Designing an antibody against an ArnR1-like winged helix protein

The target is an ArnR1-like winged helix-turn-helix domain-containing protein from unclassified Thermoplasmata, or possibly one domain of it. The site is mostly helical, with contributions from a loop and neighbouring strands.

Target sequence: MIFGNKRSESEILLQILFTAEKDVKKTQLLHKSNISYTHFIKYFNFLLEKKLIEIKNENQLGTVYHITDKGKNILKDINKLLNQIN

Starting antibody Fv: VH: QVQLVESGGGVVRPGRSLRLSCAASGFTLSDYHMNWVRQAPGKGLEWVAYISSDGSKKYYRDSVKGRFTISRDDSKNTLYLQMNSLRTEDTAVYYCAREGLEDSPTGRYLAKIVVWGLGTTVTVSS VL: DIVMTQSPLSLSVTPGEPASISCRSSQSLQGVFVPDTVDWYLQKPGHSPQLLIYLTSKRASGVPDRFSGSGSGTEYTLKISRVEAEDVGVYYCMQEEDHRWTFGQGTKLEIK

Here is the predicted structure of the unmutated complex.
Amino acid sequence: MIFGNKRSESEILLQILFTAEKDVKKTQLLHKSNISYTHFIKYFNFLLEKKLIEIKNENQLGTVYHITDKGKNILKDINKLLNQIN
Amino acid sequence: QVQLVESGGGVVRPGRSLRLSCAASGFTLSDYHMNWVRQAPGKGLEWVAYISSDGSKKYYRDSVKGRFTISRDDSKNTLYLQMNSLRTEDTAVYYCAREGLEDSPTGRYLAKIVVWGLGTTVTVSS
Amino acid sequence: DIVMTQSPLSLSVTPGEPASISCRSSQSLQGVFVPDTVDWYLQKPGHSPQLLIYLTSKRASGVPDRFSGSGSGTEYTLKISRVEAEDVGVYYCMQEEDHRWTFGQGTKLEIK
């Protein structure tokens, strides 16, 4: 292994945002991110606090989340940068 | 009611084996990562092992690696700790612990919860 | 490996008075965007541990607001604004990295 198993904060935050482009439950975000519950809580709460994701609806089956326009703009800027490098 | 109950502790001689069980009730074990934590008499808490919810990842403290195996049987809603080649320093109360998430009352953040079992005592002495 | 060091290891407090417990990490835990993953637990005599504080400063459900946590980098503090008899027990700080938990050695709180 060249770099080990650790991912940067930004890498994890972006993975959650990418997954949240679809309507998702928190368990789907957790599984895709492949991190501990404690680390997921800190990243998830940060994204909610900064309004990069938001609650779409809430029912007895669980809370559904979705990326905001602010979150989409961040992904667009990152994709634009990546395209310029490639 | 969410509850964790450990069993399988006892008194054994060094070099022997024990298998601890942690019976979960009030929730579906397969939804959660699980941990074992131990506490030697008069000492502090010490993390022992971790298993992911799907069982694909297992981590151990260095002092038990190769001797202890964490496992789960989700059909029985039960977590296990197989302890081989026991040493006197393994003497402790063993707890299973479940981390979890809950929505805050307003839904604006996730809150952390941790459920601990009651503990089971392992004594390793000659 | 990260080591969490608590001070004091023992604390005797008059009921109604404040208490403060420190926890120092051997390496900086500070993230760029998010709070540090430091928890505080209380183990009452004869009981299993219970979560008090997570993510440095967030109170767990049902924890009274006289408990507060703070800190960053290498220094973390649990404060109890007014100690009550039910607060007796051993307090542990804990950090988590890569699914591994590291506890401090504990601080025993007693009533004078």

All structures and outcomes here are computed, and none has been measured in the laboratory. Residues are numbered sequentially along each chain, without a standard antibody scheme.

At the start, heavy-chain CDR-H1 meets target Tyr37, while CDR-H3 reaches across target Lys26, Thr38, Phe40, Ile41 and Phe44. Light-chain CDR-L1 lies against target Glu9, Leu13, Lys42, Tyr43 and Phe46, and CDR-L3 meets target Lys6, Ser36 and His39. Each mutant is built on and compared with the working design, meaning the best one so far.

1. What does heavy-chain His33Asp, in CDR-H1, do? Result: Predicted affinity rises, and the replacement is kept. Aspartate rests against target Tyr37 just as histidine does, while light-chain contacts with target Glu9 and Ile41 are lost. These contacts do not explain the gain.

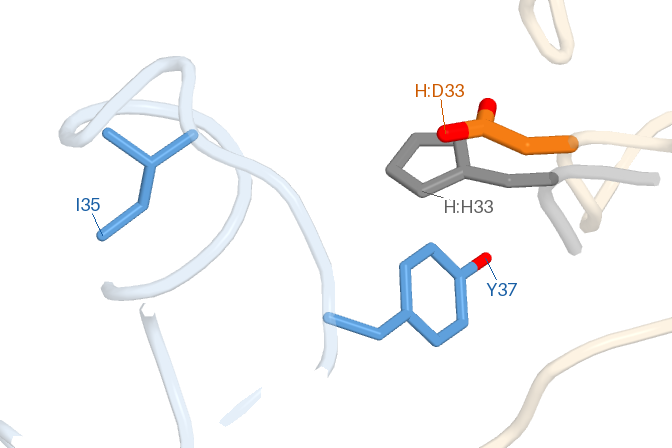
Heavy-chain His33Asp near target Ile35 and Tyr37, with the old side chain gray, the new one orange and target residues blue. The close-ups each come from a single predicted structure, whose polar contacts are dashed; only those that persist from model to model count as bonds in the text.

2. How does light-chain Val34Ile, in CDR-L1, fare? Result: The mutant comes out about level in the prediction, so valine stays. Isoleucine keeps the contacts with target Lys42, Tyr43 and Phe46 and also reaches Leu13. Light-chain Asp36 gains a salt bridge to target Lys42, but light-chain Thr37 loses its packing, so the changes may cancel.

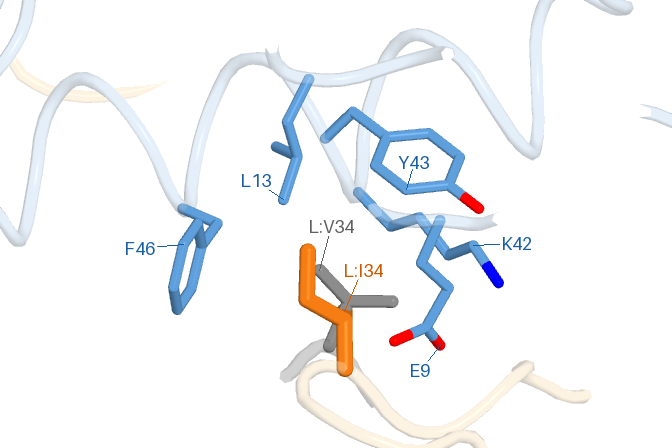
Light-chain Val34Ile with target Glu9, Leu13, Lys42, Tyr43 and Phe46.

3. What follows from heavy-chain Glu99Met and Gly100Met together in CDR-H3? Result: Predicted affinity falls sharply, and both are discarded. In the working design, Glu99 lies against target Tyr37 and hydrogen-bonds to Thr38, while the glycine only grazes Tyr37. The mutant cannot be placed reliably on the target, so its contacts are unknown, and neither replacement can be blamed alone.

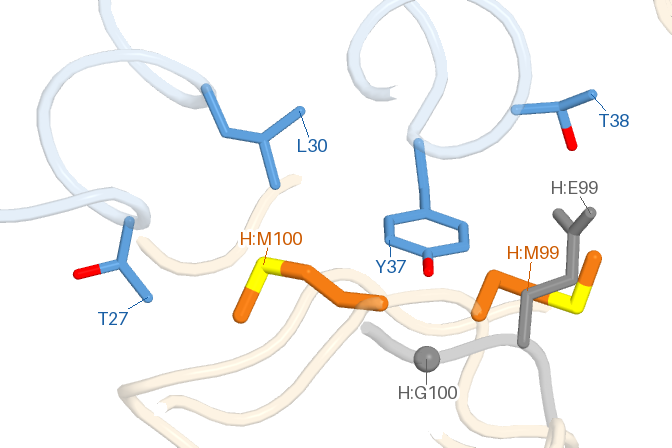
Heavy-chain Glu99Met and Gly100Met with target Thr27, Leu30, Tyr37 and Thr38.

4. What about heavy-chain Glu99Val with Gly107Tyr, both in CDR-H3? Result: This pair comes out behind in the prediction and is dropped. Valine cannot make glutamate's hydrogen bond to target Thr38 and only brushes Tyr37. Tyrosine finds no lasting partner, whereas the glycine lightly touches target Leu48, Ile55 and Tyr65. The lost glutamate contacts may matter, but their effect is not isolated.

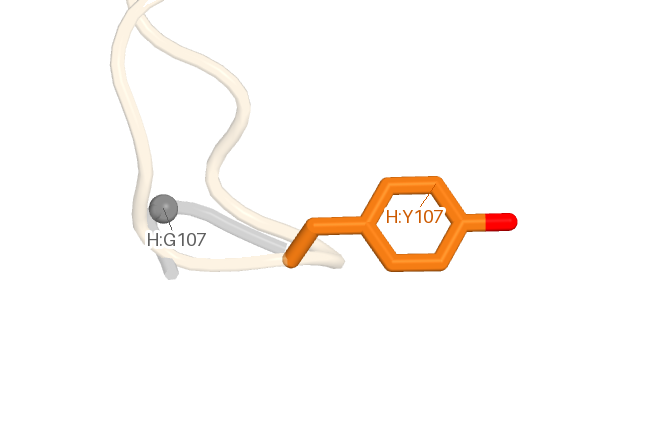
Heavy-chain Gly107Tyr, with the old binder laid onto the new pose and no target residue close enough to draw.

5. How does the framework replacement light-chain Tyr54Val compare? Result: Predicted affinity is about unchanged, and tyrosine stays. Its ring only skims target Ile41, and valine makes no persistent contact. Heavy-chain hydrogen bonds to target Tyr37 and Thr38 disappear and light-chain Leu55 gains contact with Thr38, with no clear net effect.

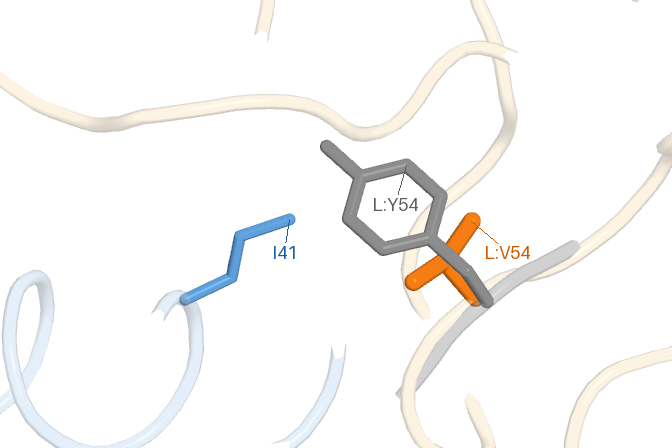
Light-chain Tyr54Val beside target Ile41.

6. What does heavy-chain Gly100Val do alone in CDR-H3? Result: Predicted affinity falls, so glycine remains. The glancing contact with target Tyr37 gives way to no regular contact. So small a loss explains little; the loop may need the compactness or backbone freedom of glycine.

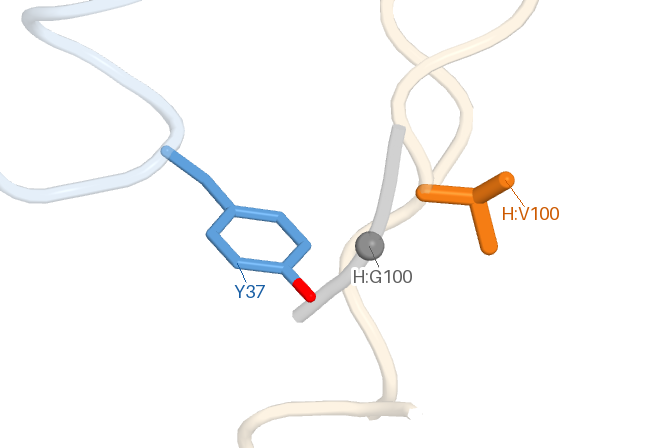
Heavy-chain Gly100Val beside target Tyr37.

7. Where does light-chain His99Tyr, in CDR-L3, leave the design? Result: The mutant comes out ahead in the prediction and becomes the working design. Histidine sits against target Ser36, whereas tyrosine covers both Ile35 and Ser36. The larger ring probably fits this target loop more fully.

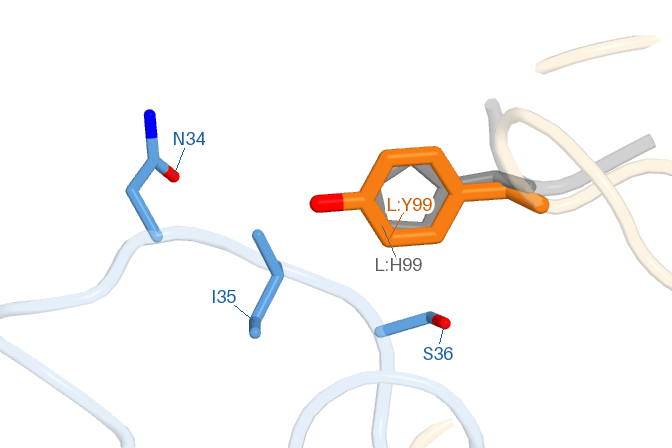
Light-chain His99Tyr with target Asn34, Ile35 and Ser36.

8. What is the effect of light-chain Asp98Val, also in CDR-L3? Result: Predicted affinity falls, and aspartate is retained. Aspartate contacts target Ile2 and forms a salt bridge with Lys6, while valine merely brushes target Ser36 and His39. Losing the charge pair is a plausible cause, although light-chain Glu96 also moves a hydrogen bond from target His39 to Thr38.

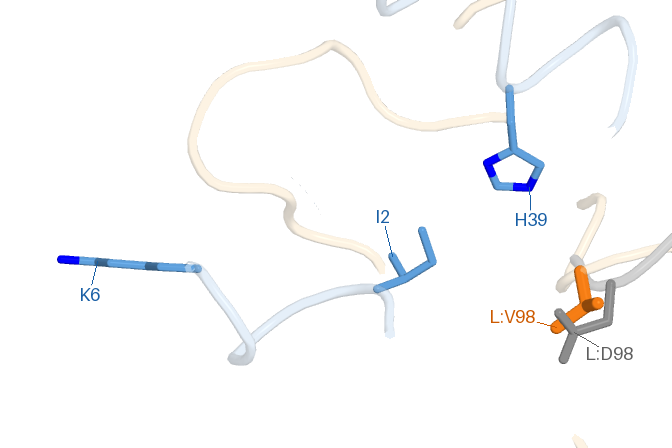
Light-chain Asp98Val with target Ile2, Lys6 and His39.

9. How do heavy-chain Glu99Tyr in CDR-H3 and light-chain Phe33Tyr in CDR-L1 fare together? Result: They come out far behind in the prediction, and neither is kept. The light-chain tyrosine preserves phenylalanine's contacts with target Glu9, Leu13 and Phe46. The heavy-chain tyrosine still hydrogen-bonds to target Thr38 and adds packing and backbone bonds at Tyr37 and Thr38, but heavy-chain Lys112 loses its hold on target Thr38 and Ile41. Exchanging an acid for a bulky ring may disturb that lysine, though the replacements are not separated.

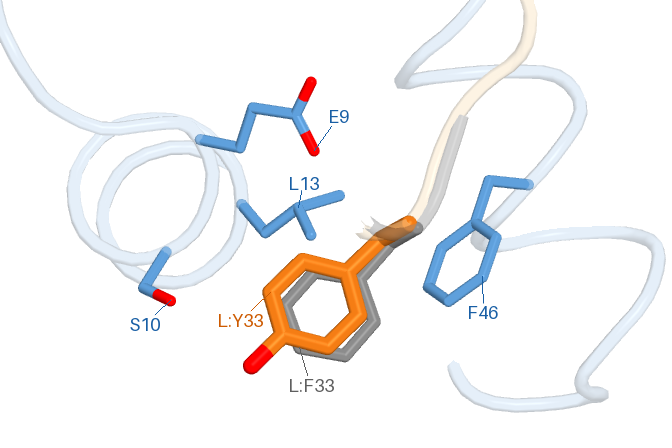
Light-chain Phe33Tyr with target Glu9, Ser10, Leu13 and Phe46.

10. What comes of heavy-chain Tyr109Met, in CDR-H3? Result: Predicted affinity holds about steady, and the working design stands. Tyrosine lightly touches target Asn45 and Leu48, while flexible methionine settles against both and Glu49. The extra contact brings no evident benefit.

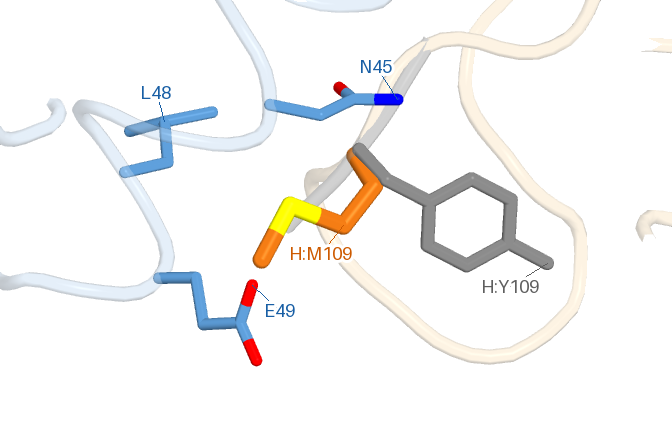
Heavy-chain Tyr109Met with target Asn45, Leu48 and Glu49.

11. How does light-chain Leu55Phe, in CDR-L2, compare? Result: It comes out behind in the prediction, so leucine stays. The ring keeps leucine's contacts with target Ile41 and Lys42 and adds Thr38. However, heavy-chain Lys112 loses target Ile41, and light-chain Thr37 and Glu96 lose contacts with target His39, which suggests that the ring crowds its neighbours.

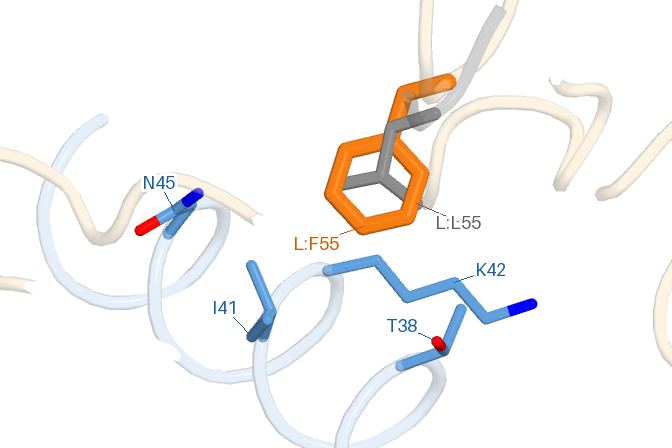
Light-chain Leu55Phe with target Thr38, Ile41, Lys42 and Asn45.

12. What does light-chain Gln30Gly do in CDR-L1? Result: Predicted affinity hardly moves, and glutamine remains. Neither residue is in sustained contact with the target, consistent with a side chain that contributes little to the interface.

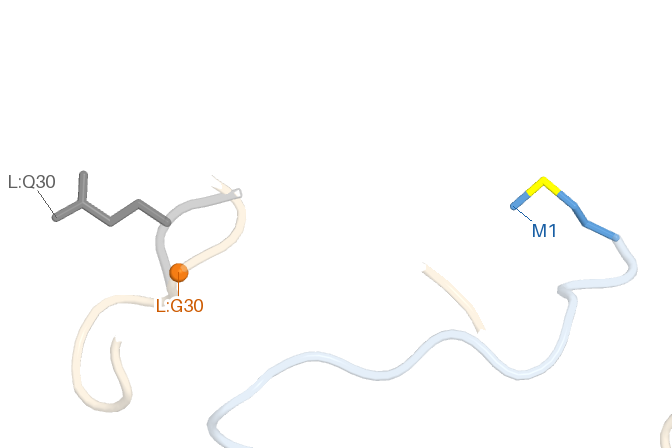
Light-chain Gln30Gly with target Met1.

13. What follows from heavy-chain Leu101Met in CDR-H3 with light-chain Val32Glu in CDR-L1? Result: Predicted affinity rises, and both are carried forward. Methionine keeps leucine's packing against target Tyr37, Phe40 and Ile41 and extends to Lys26. Glutamate, like valine, bonds to target Glu9 through its backbone. Heavy-chain Tyr32 and Lys112 also gain packing against target Tyr37 and Thr38, respectively. A closer overall fit may account for the gain, but this mutant cannot divide the credit.

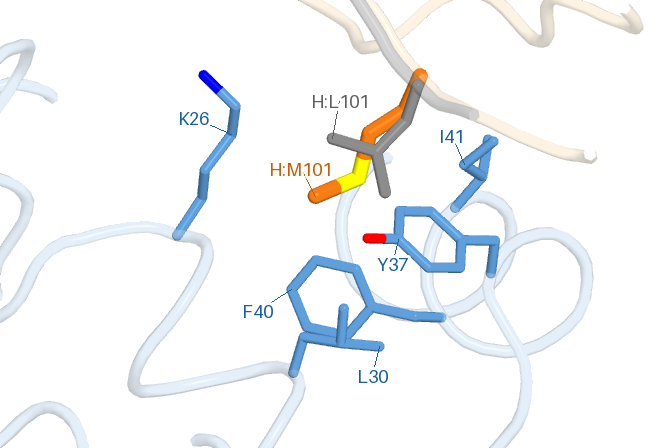
Heavy-chain Leu101Met with target Lys26, Leu30, Tyr37, Phe40 and Ile41.

14. What about heavy-chain Arg108Gly in CDR-H3 with light-chain Thr37Val in CDR-L1? Result: The pair comes out ahead in the prediction and joins the working design. Arginine only grazes target Leu48, whereas glycine makes a backbone hydrogen bond to target Tyr65, and heavy-chain Tyr109 settles onto target Asn45, Leu48 and Glu49. Valine keeps threonine's contacts with target Thr38, His39 and Lys42, with a methyl in place of the hydroxyl. A freer loop, a less polar contact or both could be responsible.

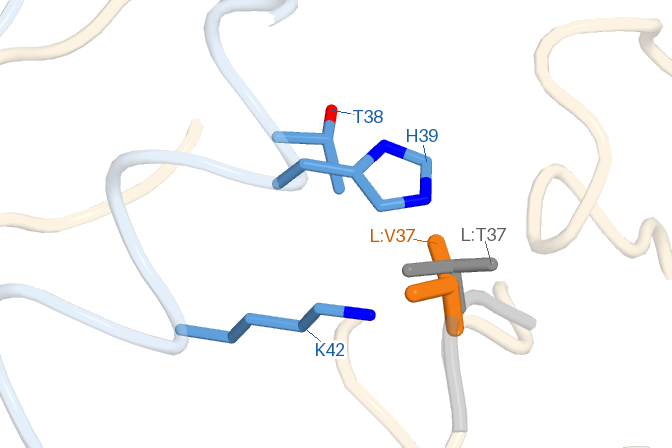
Light-chain Thr37Val with target Thr38, His39 and Lys42.

15. How do heavy-chain Met101Leu and Tyr109Phe fare in CDR-H3? Result: The prediction is roughly a tie, and neither is adopted. Leucine gives up methionine's contact with target Leu30 but retains Lys26, Tyr37, Phe40 and Ile41. Phenylalanine covers the same target residues as tyrosine. Unless the effects offset each other, neither methionine's reach nor tyrosine's hydroxyl seems essential.

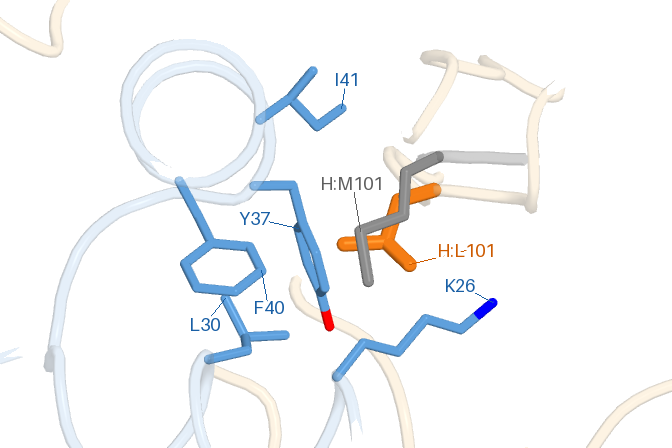
Heavy-chain Met101Leu with target Lys26, Leu30, Tyr37, Phe40 and Ile41.

16. What is the effect of heavy-chain Gly100Gln, in CDR-H3? Result: Predicted affinity falls steeply, and glycine stays. Glycine skims target Tyr37 and Ile41, while glutamine finds no stable partner. The antibody shifts on the target, gaining some CDR-H3 contacts, but heavy-chain Asp31 and Asp33 lose target Tyr37 and heavy-chain Met101 loses target Lys26. Together with the valine and methionine mutants, this suggests that the loop accommodates a side chain here poorly, whether polar or nonpolar.

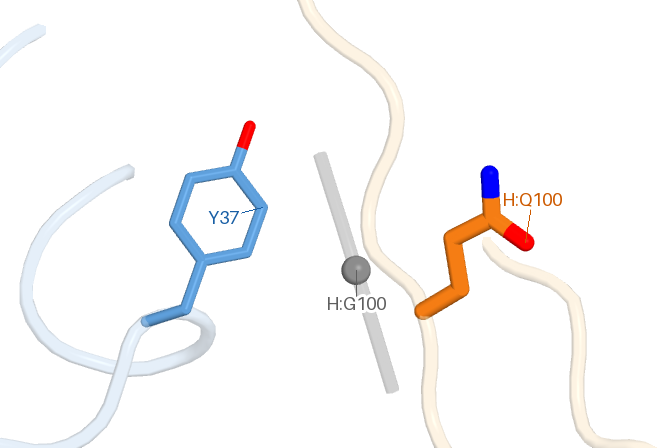
Heavy-chain Gly100Gln beside target Tyr37.

17. What does light-chain Leu55Tyr do in CDR-L2? Result: The mutant comes out behind in the prediction and is set aside. Leucine here contacts only target Lys42, while tyrosine lies against Thr38, Ile41 and Lys42 and hydrogen-bonds to the target backbone. Those gains do not explain the decline, but the similar outcome with phenylalanine suggests that an aromatic ring suits this position poorly.

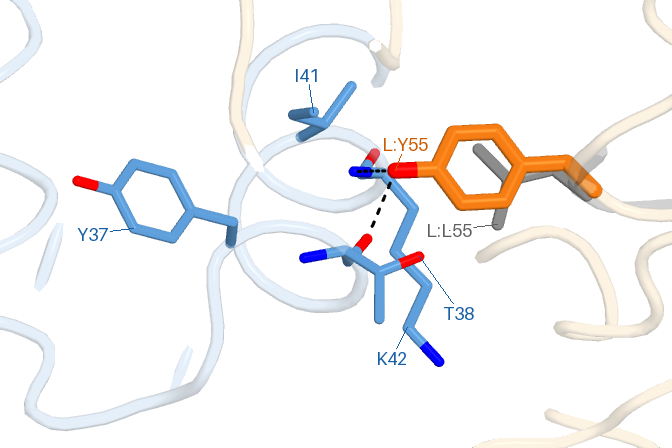
Light-chain Leu55Tyr with target Tyr37, Thr38, Ile41 and Lys42.

The best design overall is mutant 14, which comes out far ahead of the start in the prediction and has a confidently modelled interface. It carries heavy-chain His33Asp, Leu101Met and Arg108Gly, and light-chain Val32Glu, Thr37Val and His99Tyr.

Final design: VH: QVQLVESGGGVVRPGRSLRLSCAASGFTLSDYDMNWVRQAPGKGLEWVAYISSDGSKKYYRDSVKGRFTISRDDSKNTLYLQMNSLRTEDTAVYYCAREGMEDSPTGGYLAKIVVWGLGTTVTVSS VL: DIVMTQSPLSLSVTPGEPASISCRSSQSLQGEFVPDVVDWYLQKPGHSPQLLIYLTSKRASGVPDRFSGSGSGTEYTLKISRVEAEDVGVYYCMQEEDYRWTFGQGTKLEIK

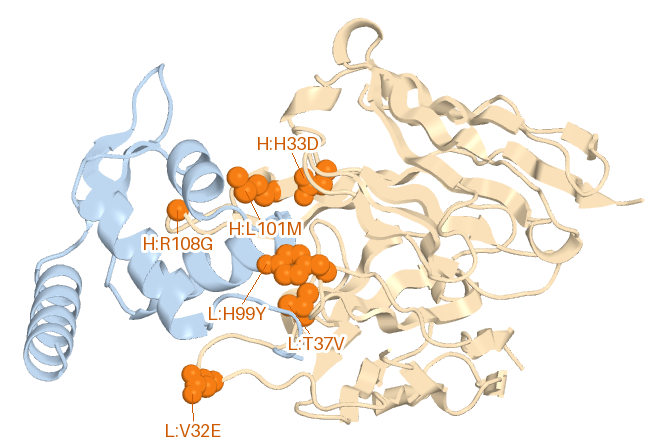
The final complex, with the target pale blue, the binder pale orange and side chains that differ from the start as orange spheres.

Against this target, the predictions favor aliphatic side chains over the Phe40 and Ile41 patch, supplied by heavy-chain Leu110 and by methionine, or probably leucine, at position 101. Polar contacts surround them: heavy-chain Asp103 pairs with target Lys26, and heavy-chain Glu99 and Lys112 hydrogen-bond to target Thr38. Beside target Tyr37, aspartate is preferred to histidine at heavy-chain 33. Glycine is favored at heavy-chain 100, and also at 108 when accompanied by light-chain Val37.

On the light chain, the favored design places hydrophobic residues at 33 and 34 against target Leu13, Tyr43 and Phe46, while the CDR-L1 backbone bonds to target Glu9. The predictions prefer tyrosine to histidine at light-chain 99, over target Ile35 and Ser36, and aspartate to valine at light-chain 98. They argue against added bulk at heavy-chain 100 and aromatic rings at light-chain 55, even when a ring adds contacts. Replacing heavy-chain Glu99 also looks unfavorable, though every mutant that does so carries a second replacement.